# Editing a minibinder against an alpha/beta hydrolase

The target is an alpha/beta hydrolase from Pseudomonadota.

Target sequence: MTSQHFFIDGPSGQLEAAITLPSGECRGIALVAHPHPLHGGTMDNKVVTTLARTFSRLGLAVFRLNFRGVGQSAGEFDHGIGETDDMLALADHARREQGNLPITLAGFSFGGYVQTRMLERIEVHRLILVAPAVKRFEVGAVPTDTLVIHGEQDEVVPLTDVLDWARPQNLPLTVVPGAGHFFHGQLTLLARIVNNACLRLL

Starting binder sequence: GLEKELEKLYDEQEKEFKEELKKHGVDEKKQKEVTKHVMALIRLLIKEFLEENAEDADTPEVQKQAIQKAKNIYTQYFNNFFGED

Predicted starting complex, target first:
Amino acid sequence: MTSQHFFIDGPSGQLEAAITLPSGECRGIALVAHPHPLHGGTMDNKVVTTLARTFSRLGLAVFRLNFRGVGQSAGEFDHGIGETDDMLALADHARREQGNLPITLAGFSFGGYVQTRMLERIEVHRLILVAPAVKRFEVGAVPTDTLVIHGEQDEVVPLTDVLDWARPQNLPLTVVPGAGHFFHGQLTLLARIVNNACLRLL
Amino acid sequence: GLEKELEKLYDEQEKEFKEELKKHGVDEKKQKEVTKHVMALIRLLIKEFLEENAEDADTPEVQKQAIQKAKNIYTQYFNNFFGED
Repeated sequence: MTSQHFFIDGPSGQLEAAITLPSGECRGIALVAHPHPLHGGTMDNKVVTTLARTFSRLGLAVFRLNFRGVGQSAGEFDHGIGETDDMLALADHARREQGNLPITLAGFSFGGYVQTRMLERIEVHRLILVAPAVKRFEVGAVPTDTLVIHGEQDEVVPLTDVLDWARPQNLPLTVVPGAGHFFHGQLTLLARIVNNACLRLL
Repeated sequence: GLEKELEKLYDEQEKEFKEELKKHGVDEKKQKEVTKHVMALIRLLIKEFLEENAEDADTPEVQKQAIQKAKNIYTQYFNNFFGED
């Protein structure tokens, strides 16, 4: 996956970012949010880059950033509040660069929480959550067409927590048997699930 | 007891994780920072598990589950940082 690196002005100072252009005509924008920095969270996290590659192949211009305090990004971890402002700055940049195209939000774990907060800030075409941190962070309700993918054997975010969060909103889940929180050994399957779900929307 | 067994396990995990970061060329400051936070999260998740199962926390079954959960979480983090995909 070939990415172009750059910096944007964020609310806490400069934010390190990257774009992966689609392999053909650009049909939309994807913003992909990384997990907690101390859980291996950077824009180069394996789940994040798997999502980015998948969206690029689906014709989306994919933007990632290192949240405040990660890599070369200024500031300090702000438990999702400031990170939502970071993501908003990236969204604004993406629209200036690519135009007013439909925006797909995706997030892994903590990054999922940030993207659910973005629902209050921008118009979202599609939301994709991978192992969202629904108990540790107060994750609200999401659109009924949200794709939620979770590992059966996730010991960091137990499946029961996600089921309890999803049940009141009648939200379907895609559960991968045998998969843990990081989808180790299952990243190809994760990409296939996302591709198939999003391909039907083209 | 359980607390003693868990602390022994955490010490072993911490030592192994830090050594593996060193083998992968991670500088000493980051070795300490990353390892400390991974172990703090494992400890927190086990504490939450025991609180959610407080009625049965003294049973052999819940105590075995707590130990196994700590091992499972560690393995998931180990594979995330050092495993091949």

All structures and binding changes here are computed predictions, not lab measurements.

## Round 1: H37L/L41R/Y77D/N79T

In the starting binder, our first reference, H37 and L41 on helix 2 rest against the target's L38 and H39, respectively. On helix 3, Y77 hydrogen-bonds to target H39 and touches V156 and F182, while N79 meets target H184. Is this variant predicted to strengthen or weaken binding?

Prediction: Weaken it, by a lot. The model cannot place the binder reliably, so there are no new contacts to read. Putting charges where leucine and tyrosine covered the target may be costly, but any of the four edits could contribute. The reference stays.

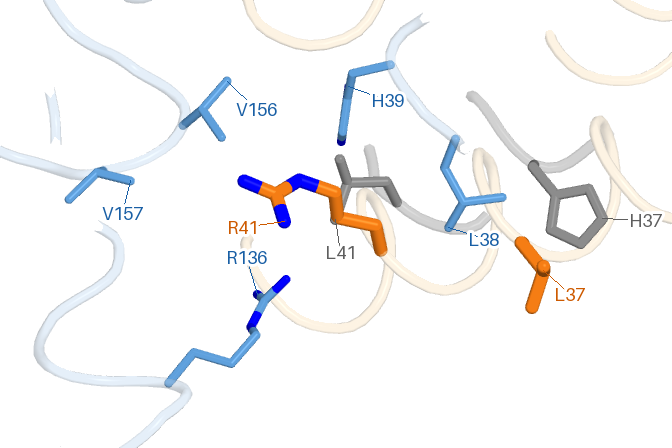
Binder edits L41R and H37L near target L38, H39 and V156, with old side chains in gray, new ones in orange and target residues in blue. These views use one predicted model apiece and draw its polar contacts as dashes; the discussion ignores those that don't recur across predictions.

## Round 2: N80A

Binder N80, on helix 3, hydrogen-bonds to the backbone of target H39 and lies against F182. N80A: keep or toss, binding-wise?

Prediction: Either. Computed binding stays about the same. Alanine gives up the hydrogen bond but still reaches F182, suggesting that this particular bond adds little. The reference retains N80.

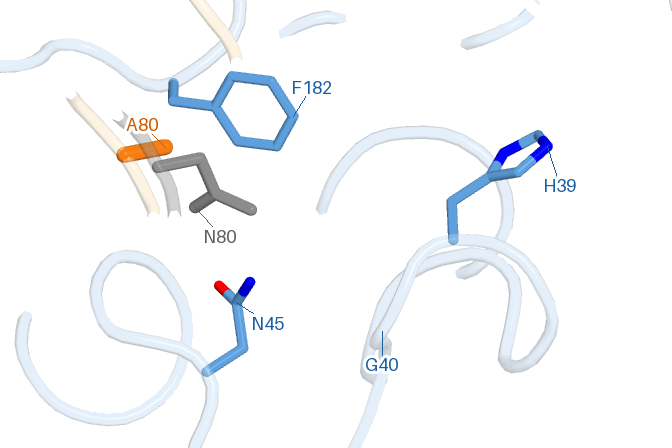
Binder edit N80A beside target H39, N45 and F182.

## Round 3: H37N

Binder H37 leans on target L38 without hydrogen-bonding to it. How does H37N affect the thermodynamic favorability of binding?

Prediction: It goes up sharply in the model. N37 keeps the contact and adds a hydrogen bond to the L38 backbone. A loop can leave backbone groups exposed, and asparagine's short amide probably suits this one.

Helix 3 adjusts too. Binder N80 trades its bond to the H39 backbone for one to target N45, Y77 loses its hydrogen bond to H39, and Q76 eases off target E155. The gain may therefore reflect more than the local change. H37N joins the reference.

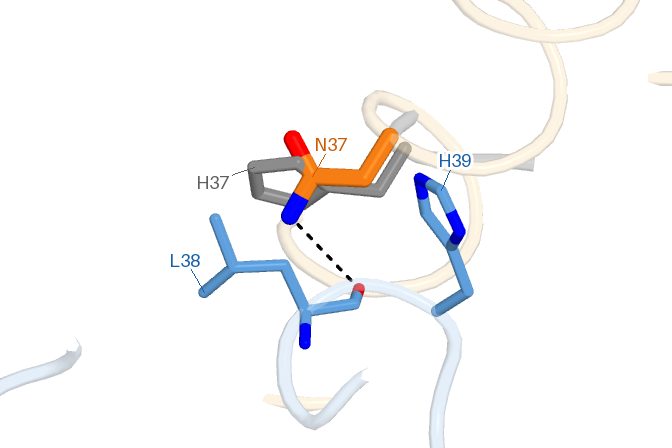
Binder edit H37N next to target L38 and H39.

## Round 4: K69N/Y77Q/G83Y/D85N

On binder helix 3, K69 forms a salt bridge with target E155, and Y77 covers H39, V156 and F182. In the binder's tail, G83 makes a backbone hydrogen bond to target K46, while D85 pairs with that lysine's charge, hydrogen-bonds to H184 and touches L187. Should we expect stronger or weaker binding?

Prediction: Much weaker, with no trustworthy bound arrangement. The edits remove salt-bridging charges and an aromatic ring while adding bulk to the tail. Each is a plausible cost, but they cannot be separated here. None is carried forward.

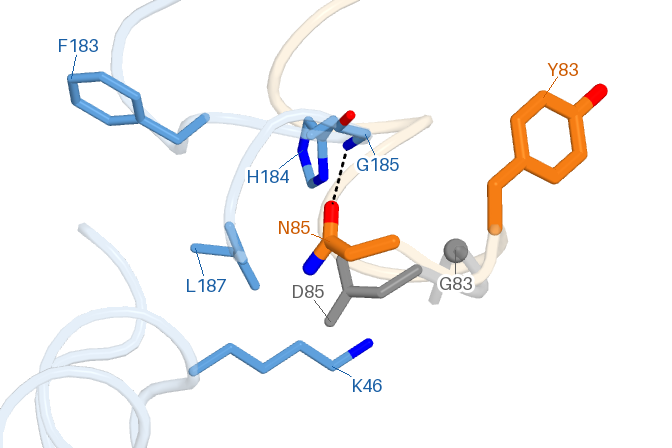
Binder edits D85N and G83Y around target K46, H184 and L187.

## Round 5: N80Q

Binder N80 now hydrogen-bonds to target N45 and sits against F182. N80Q: keep or toss?

Prediction: Toss; modelled binding worsens. Q80 still touches F182 but loses the bond to N45. Glutamine offers the same amide one carbon farther out, which probably spoils the geometry. Alanine's neutral result came before the N45 bond had formed, so it did not test that interaction.

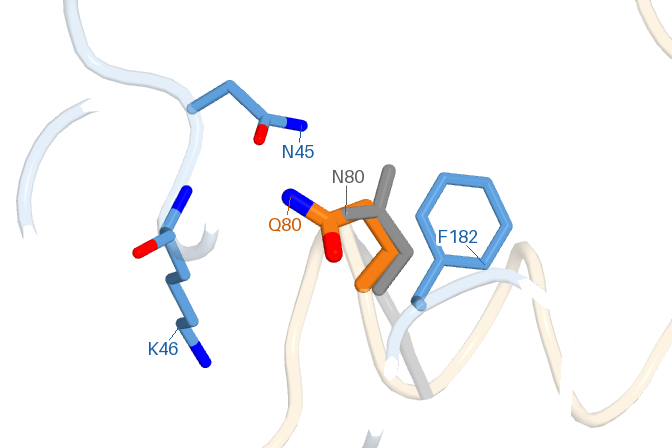
Binder edit N80Q with target N45, K46 and F182.

## Round 6: G83V

Binder G83, in the tail, has no side chain and holds target K46 through a backbone hydrogen bond. What does G83V do to the favorability of binding?

Prediction: It is computed to go up. V83 preserves the backbone bond and adds contact with target H184. Binder D85 also settles against H184, although it loses its salt bridge to K46, and E84 loses a backbone bond to H184. A compact nonpolar group against the histidine ring seems to outweigh those losses. G83V enters the reference.

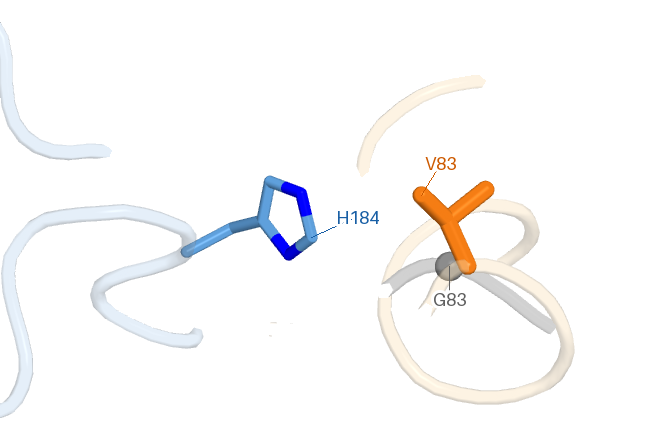
Binder edit G83V beside target H184.

## Round 7: E52I/F81W/V83I/D85N

Binder E52, on helix 2, forms a salt bridge with target K135, and F81 rests on target G40. In the tail, V83 meets target K46 and H184, while D85 touches L187 and hydrogen-bonds to H184 and the G185 backbone. Are these edits predicted to strengthen or weaken binding?

Prediction: Weaken it substantially. W81 and I83 keep their predecessors' contacts, but I52 only grazes K135 and N85 loses the hydrogen bond to H184. The bond from binder N80 to target N45 also disappears. The lost polar interactions are plausible causes, though the added bulk could matter too. The reference is unchanged.

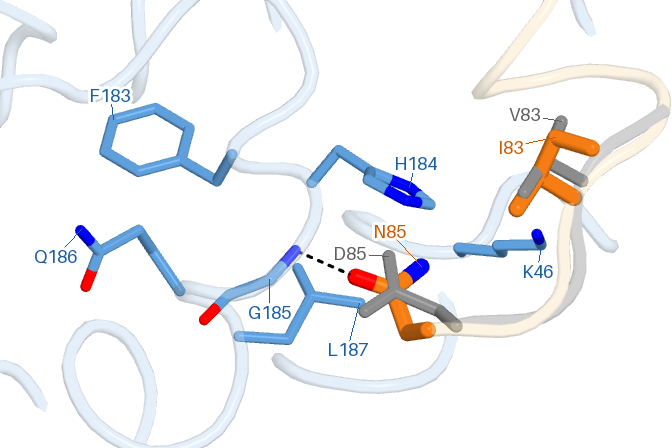
Binder edits D85N and V83I near target K46, H184, G185 and L187.

## Round 8: E48I/E52K/Y77A/N79T

Binder E48 and E52 form salt bridges with target R136 and K135, respectively. Binder Y77 lies against target V156 and F182, and N79 against H184. Keep or toss this set?

Prediction: Toss; expected binding is far worse. I48 has no lasting partner, K52 merely brushes target D161, and A77 hardly reaches F182. T79 still meets H184, but binder N37 loses its bond to the L38 backbone. Stripping the acids from opposite a positive patch while removing a large ring probably costs too much, although no single edit can be blamed.

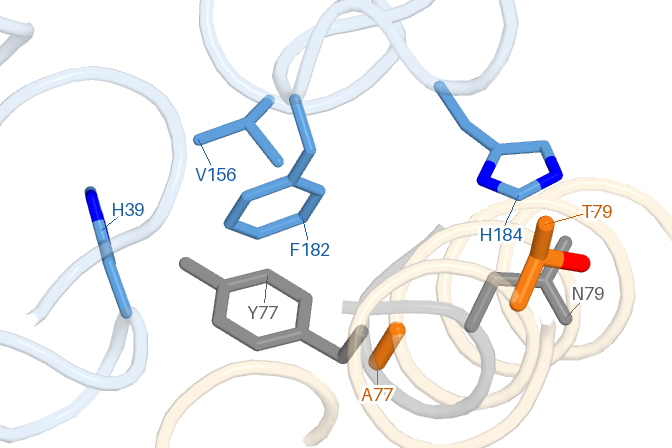
Binder edits Y77A and N79T facing target V156, F182 and H184.

## Round 9: E48N/E52W/N80V/D85H

The binder's E48 and E52 pair with target R136 and K135. Its N80 hydrogen-bonds to target N45, and D85 to H184 and G185. How does the favorability of binding respond?

Prediction: It falls steeply in the model, which finds no dependable docking position. Neither replacement on helix 2 is negatively charged, and valine's side chain cannot hydrogen-bond, so several polar anchors are probably lost together. The reference stands.

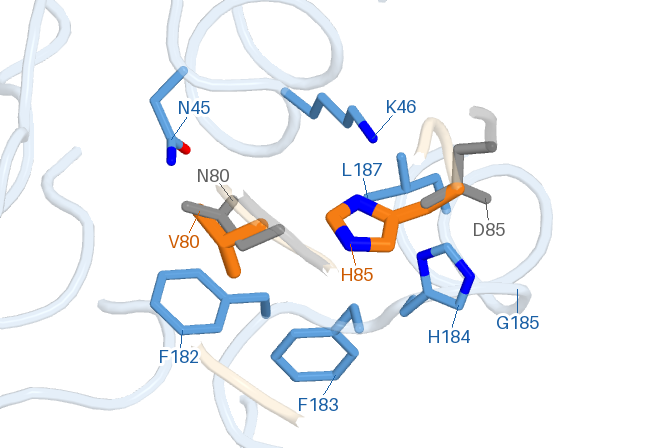
Binder edits D85H and N80V, overlaid on the earlier design's pose, near target N45, K46, F182 and H184.

## Round 10: Y77F

Binder Y77 sits against target V156 and F182, and phenylalanine differs from it only by lacking the hydroxyl. Does Y77F strengthen or weaken predicted binding?

Prediction: Neither; it stays about the same. F77 makes the same contacts, suggesting that the ring does the work on this nonpolar patch. That fits the poor showing of variants with aspartate, glutamine or alanine here, though all carried other edits. The reference keeps Y77 for now.

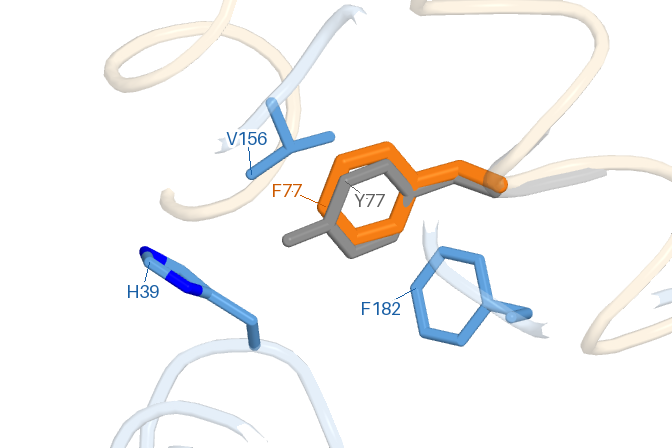
Binder edit Y77F among target H39, V156 and F182.

## Round 11: V38T

Binder V38, on helix 2, touches target H39. V38T: keep or toss?

Prediction: Toss; computed binding declines. T38 makes no consistent contact with the target, and a new contact between binder L45 and target V156 does not compensate. Threonine is shaped like valine but swaps a methyl for a hydroxyl, so this spot appears to prefer a nonpolar surface.

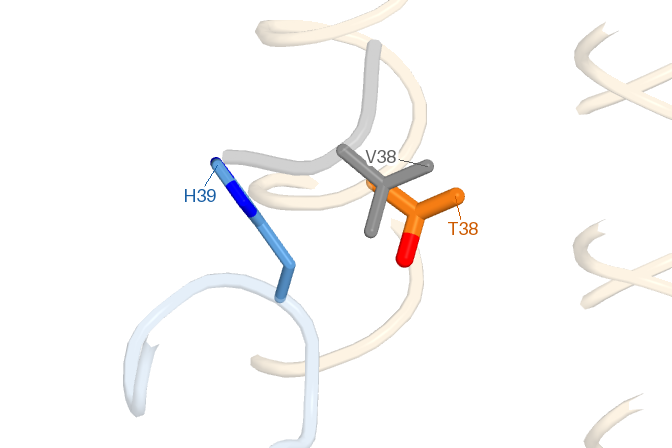
Binder edit V38T next to target H39.

## Round 12: N80I

The reference still has N80, bonded to target N45 and resting on F182. How does N80I affect the favorability of binding?

Prediction: It drops a long way in the model. I80 touches K46 and F182 but cannot make the side-chain bond to N45. Other contacts shift, with binder V38 leaving target H39, Q76 leaving G180 and Y77 leaving V156. A branched, nonpolar side chain may both forfeit the polar partner and disturb how the helices sit. N80 stays.

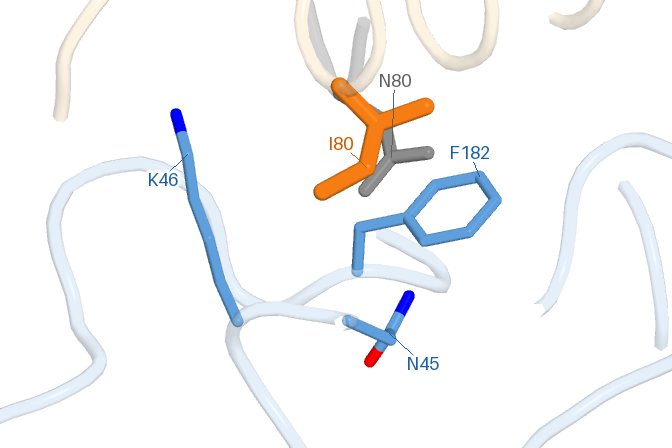
Binder edit N80I with target N45, K46 and F182.

## Round 13: L41M/L45I/I73F/V83T

Binder L41 touches target H39, while L45 skims R136, E155 and V156. On helix 3, I73 lies against target E155, and in the tail V83 meets K46 and H184. Is binding predicted to get stronger or weaker?

Prediction: Far weaker, with no credible placement of the binder. These fairly conservative edits may add up to a poor fit, but there are no contacts to show why. All are dropped.

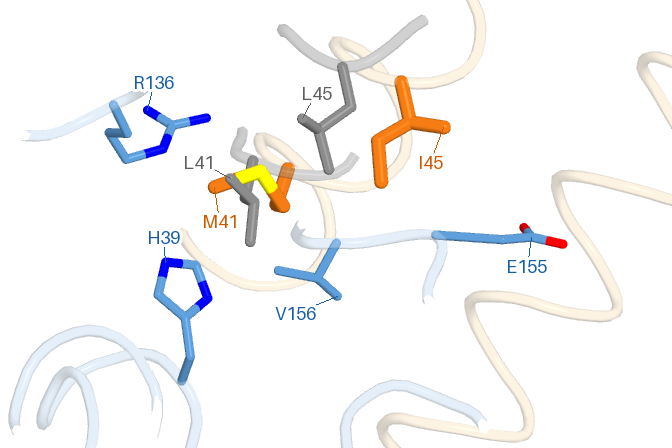
Binder edits L41M and L45I near target H39, R136, E155 and V156.

## Round 14: V38I/L44E/N80H/E84P

Binder V38 contacts target H39, and N80 engages N45 and F182. Binder L44 only brushes target R136, as E84 does K46 and H184. Keep or toss?

Prediction: Keep; modelled binding improves. I38 stays against H39. H80 retains the N45 hydrogen bond and the F182 contact, and also touches K46 and bonds to it through the binder's backbone. E44 and P84 make only glancing contacts, while binder K69 and Q76 gain hydrogen bonds to the target's E155 backbone.

Histidine may succeed where glutamine and isoleucine did not because it still reaches N45, but the credit belongs to the set. All four edits enter the reference.

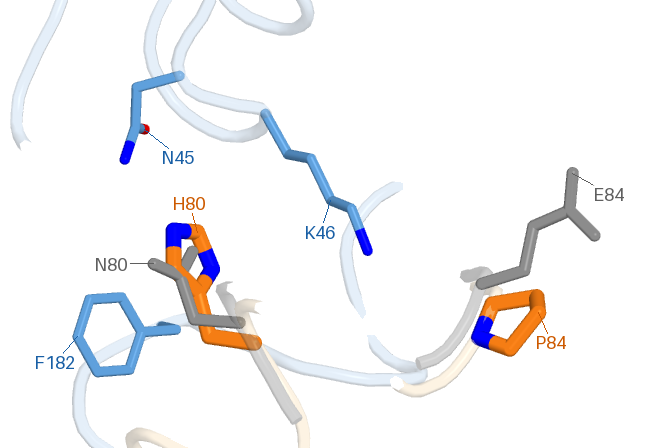
Binder edits N80H and E84P near target N45, K46 and F182.

## Round 15: V34L/K64Q/I73V/Y77F

Binder V34, on helix 2, touches target G40, and K64, on helix 3, has no regular partner on the target. Binder I73 rests on target E155, and Y77 on V156 and F182. What happens to the favorability of binding?

Prediction: It is expected to rise. L34 now meets H39, and F77 adds H39 to its contacts. V73 stays on E155 and Q64 remains off the interface. Binder Q76 loses contact with F182, and V83 loses its backbone bond to K46.

Fuller nonpolar coverage of H39 is a reasonable explanation, though Y77F alone was neutral earlier and no edit is isolated here. All four are carried forward.

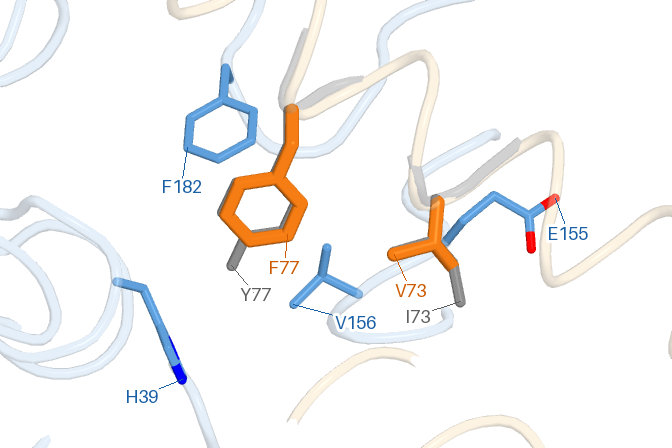
Binder edits Y77F and I73V facing target H39, E155, V156 and F182.

## The final design

The round 15 variant is the best overall, with a confidently modelled interface and far better predicted binding than the start. It carries V34L/H37N/V38I/L44E/K64Q/I73V/Y77F/N80H/G83V/E84P.

Final binder sequence: GLEKELEKLYDEQEKEFKEELKKHGVDEKKQKELTKNIMALIRELIKEFLEENAEDADTPEVQQQAIQKAKNVYTQFFNHFFVPD

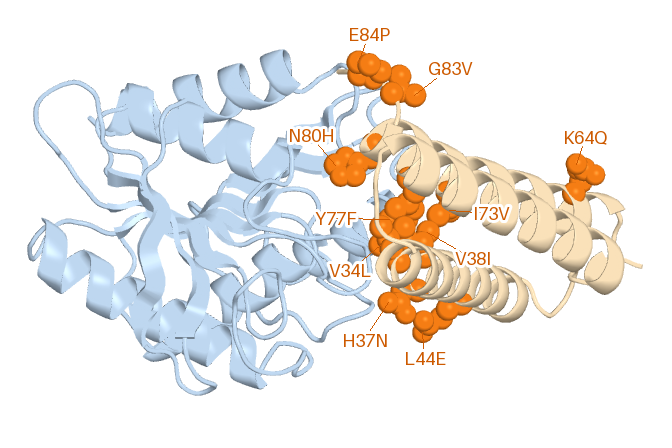
The final complex, with the target in pale blue, the binder in pale orange and side chains that differ from the start as orange spheres.

## What this target wants

The predictions favor a binder that combines hydrogen bonds with nonpolar cover along the target's loops. The clearest single-edit gains come from asparagine at binder position 37, bonding to the target's L38 backbone, and valine at 83, against H184. Position 80 does best with a polar side chain that can reach target N45, as asparagine and histidine do.

Around target H39, the favored designs have nonpolar residues at binder positions 34, 38 and 41, plus an aromatic ring at 77 that also covers V156 and F182. Binder F81 rests on neighboring G40.

Charged and polar contacts complete the final model, though none is tested alone. Binder E44 and E48 pair with target R136, and E52 with K135. Binder K69, N72 and Q76 surround target E155, while D85 hydrogen-bonds to H184 and G185.

The predictions argue against threonine at binder position 38 and glutamine or isoleucine at 80. On the weaker evidence of combined edits, they also discourage removing the ring at 77 or the acids at 48, 52 and 85.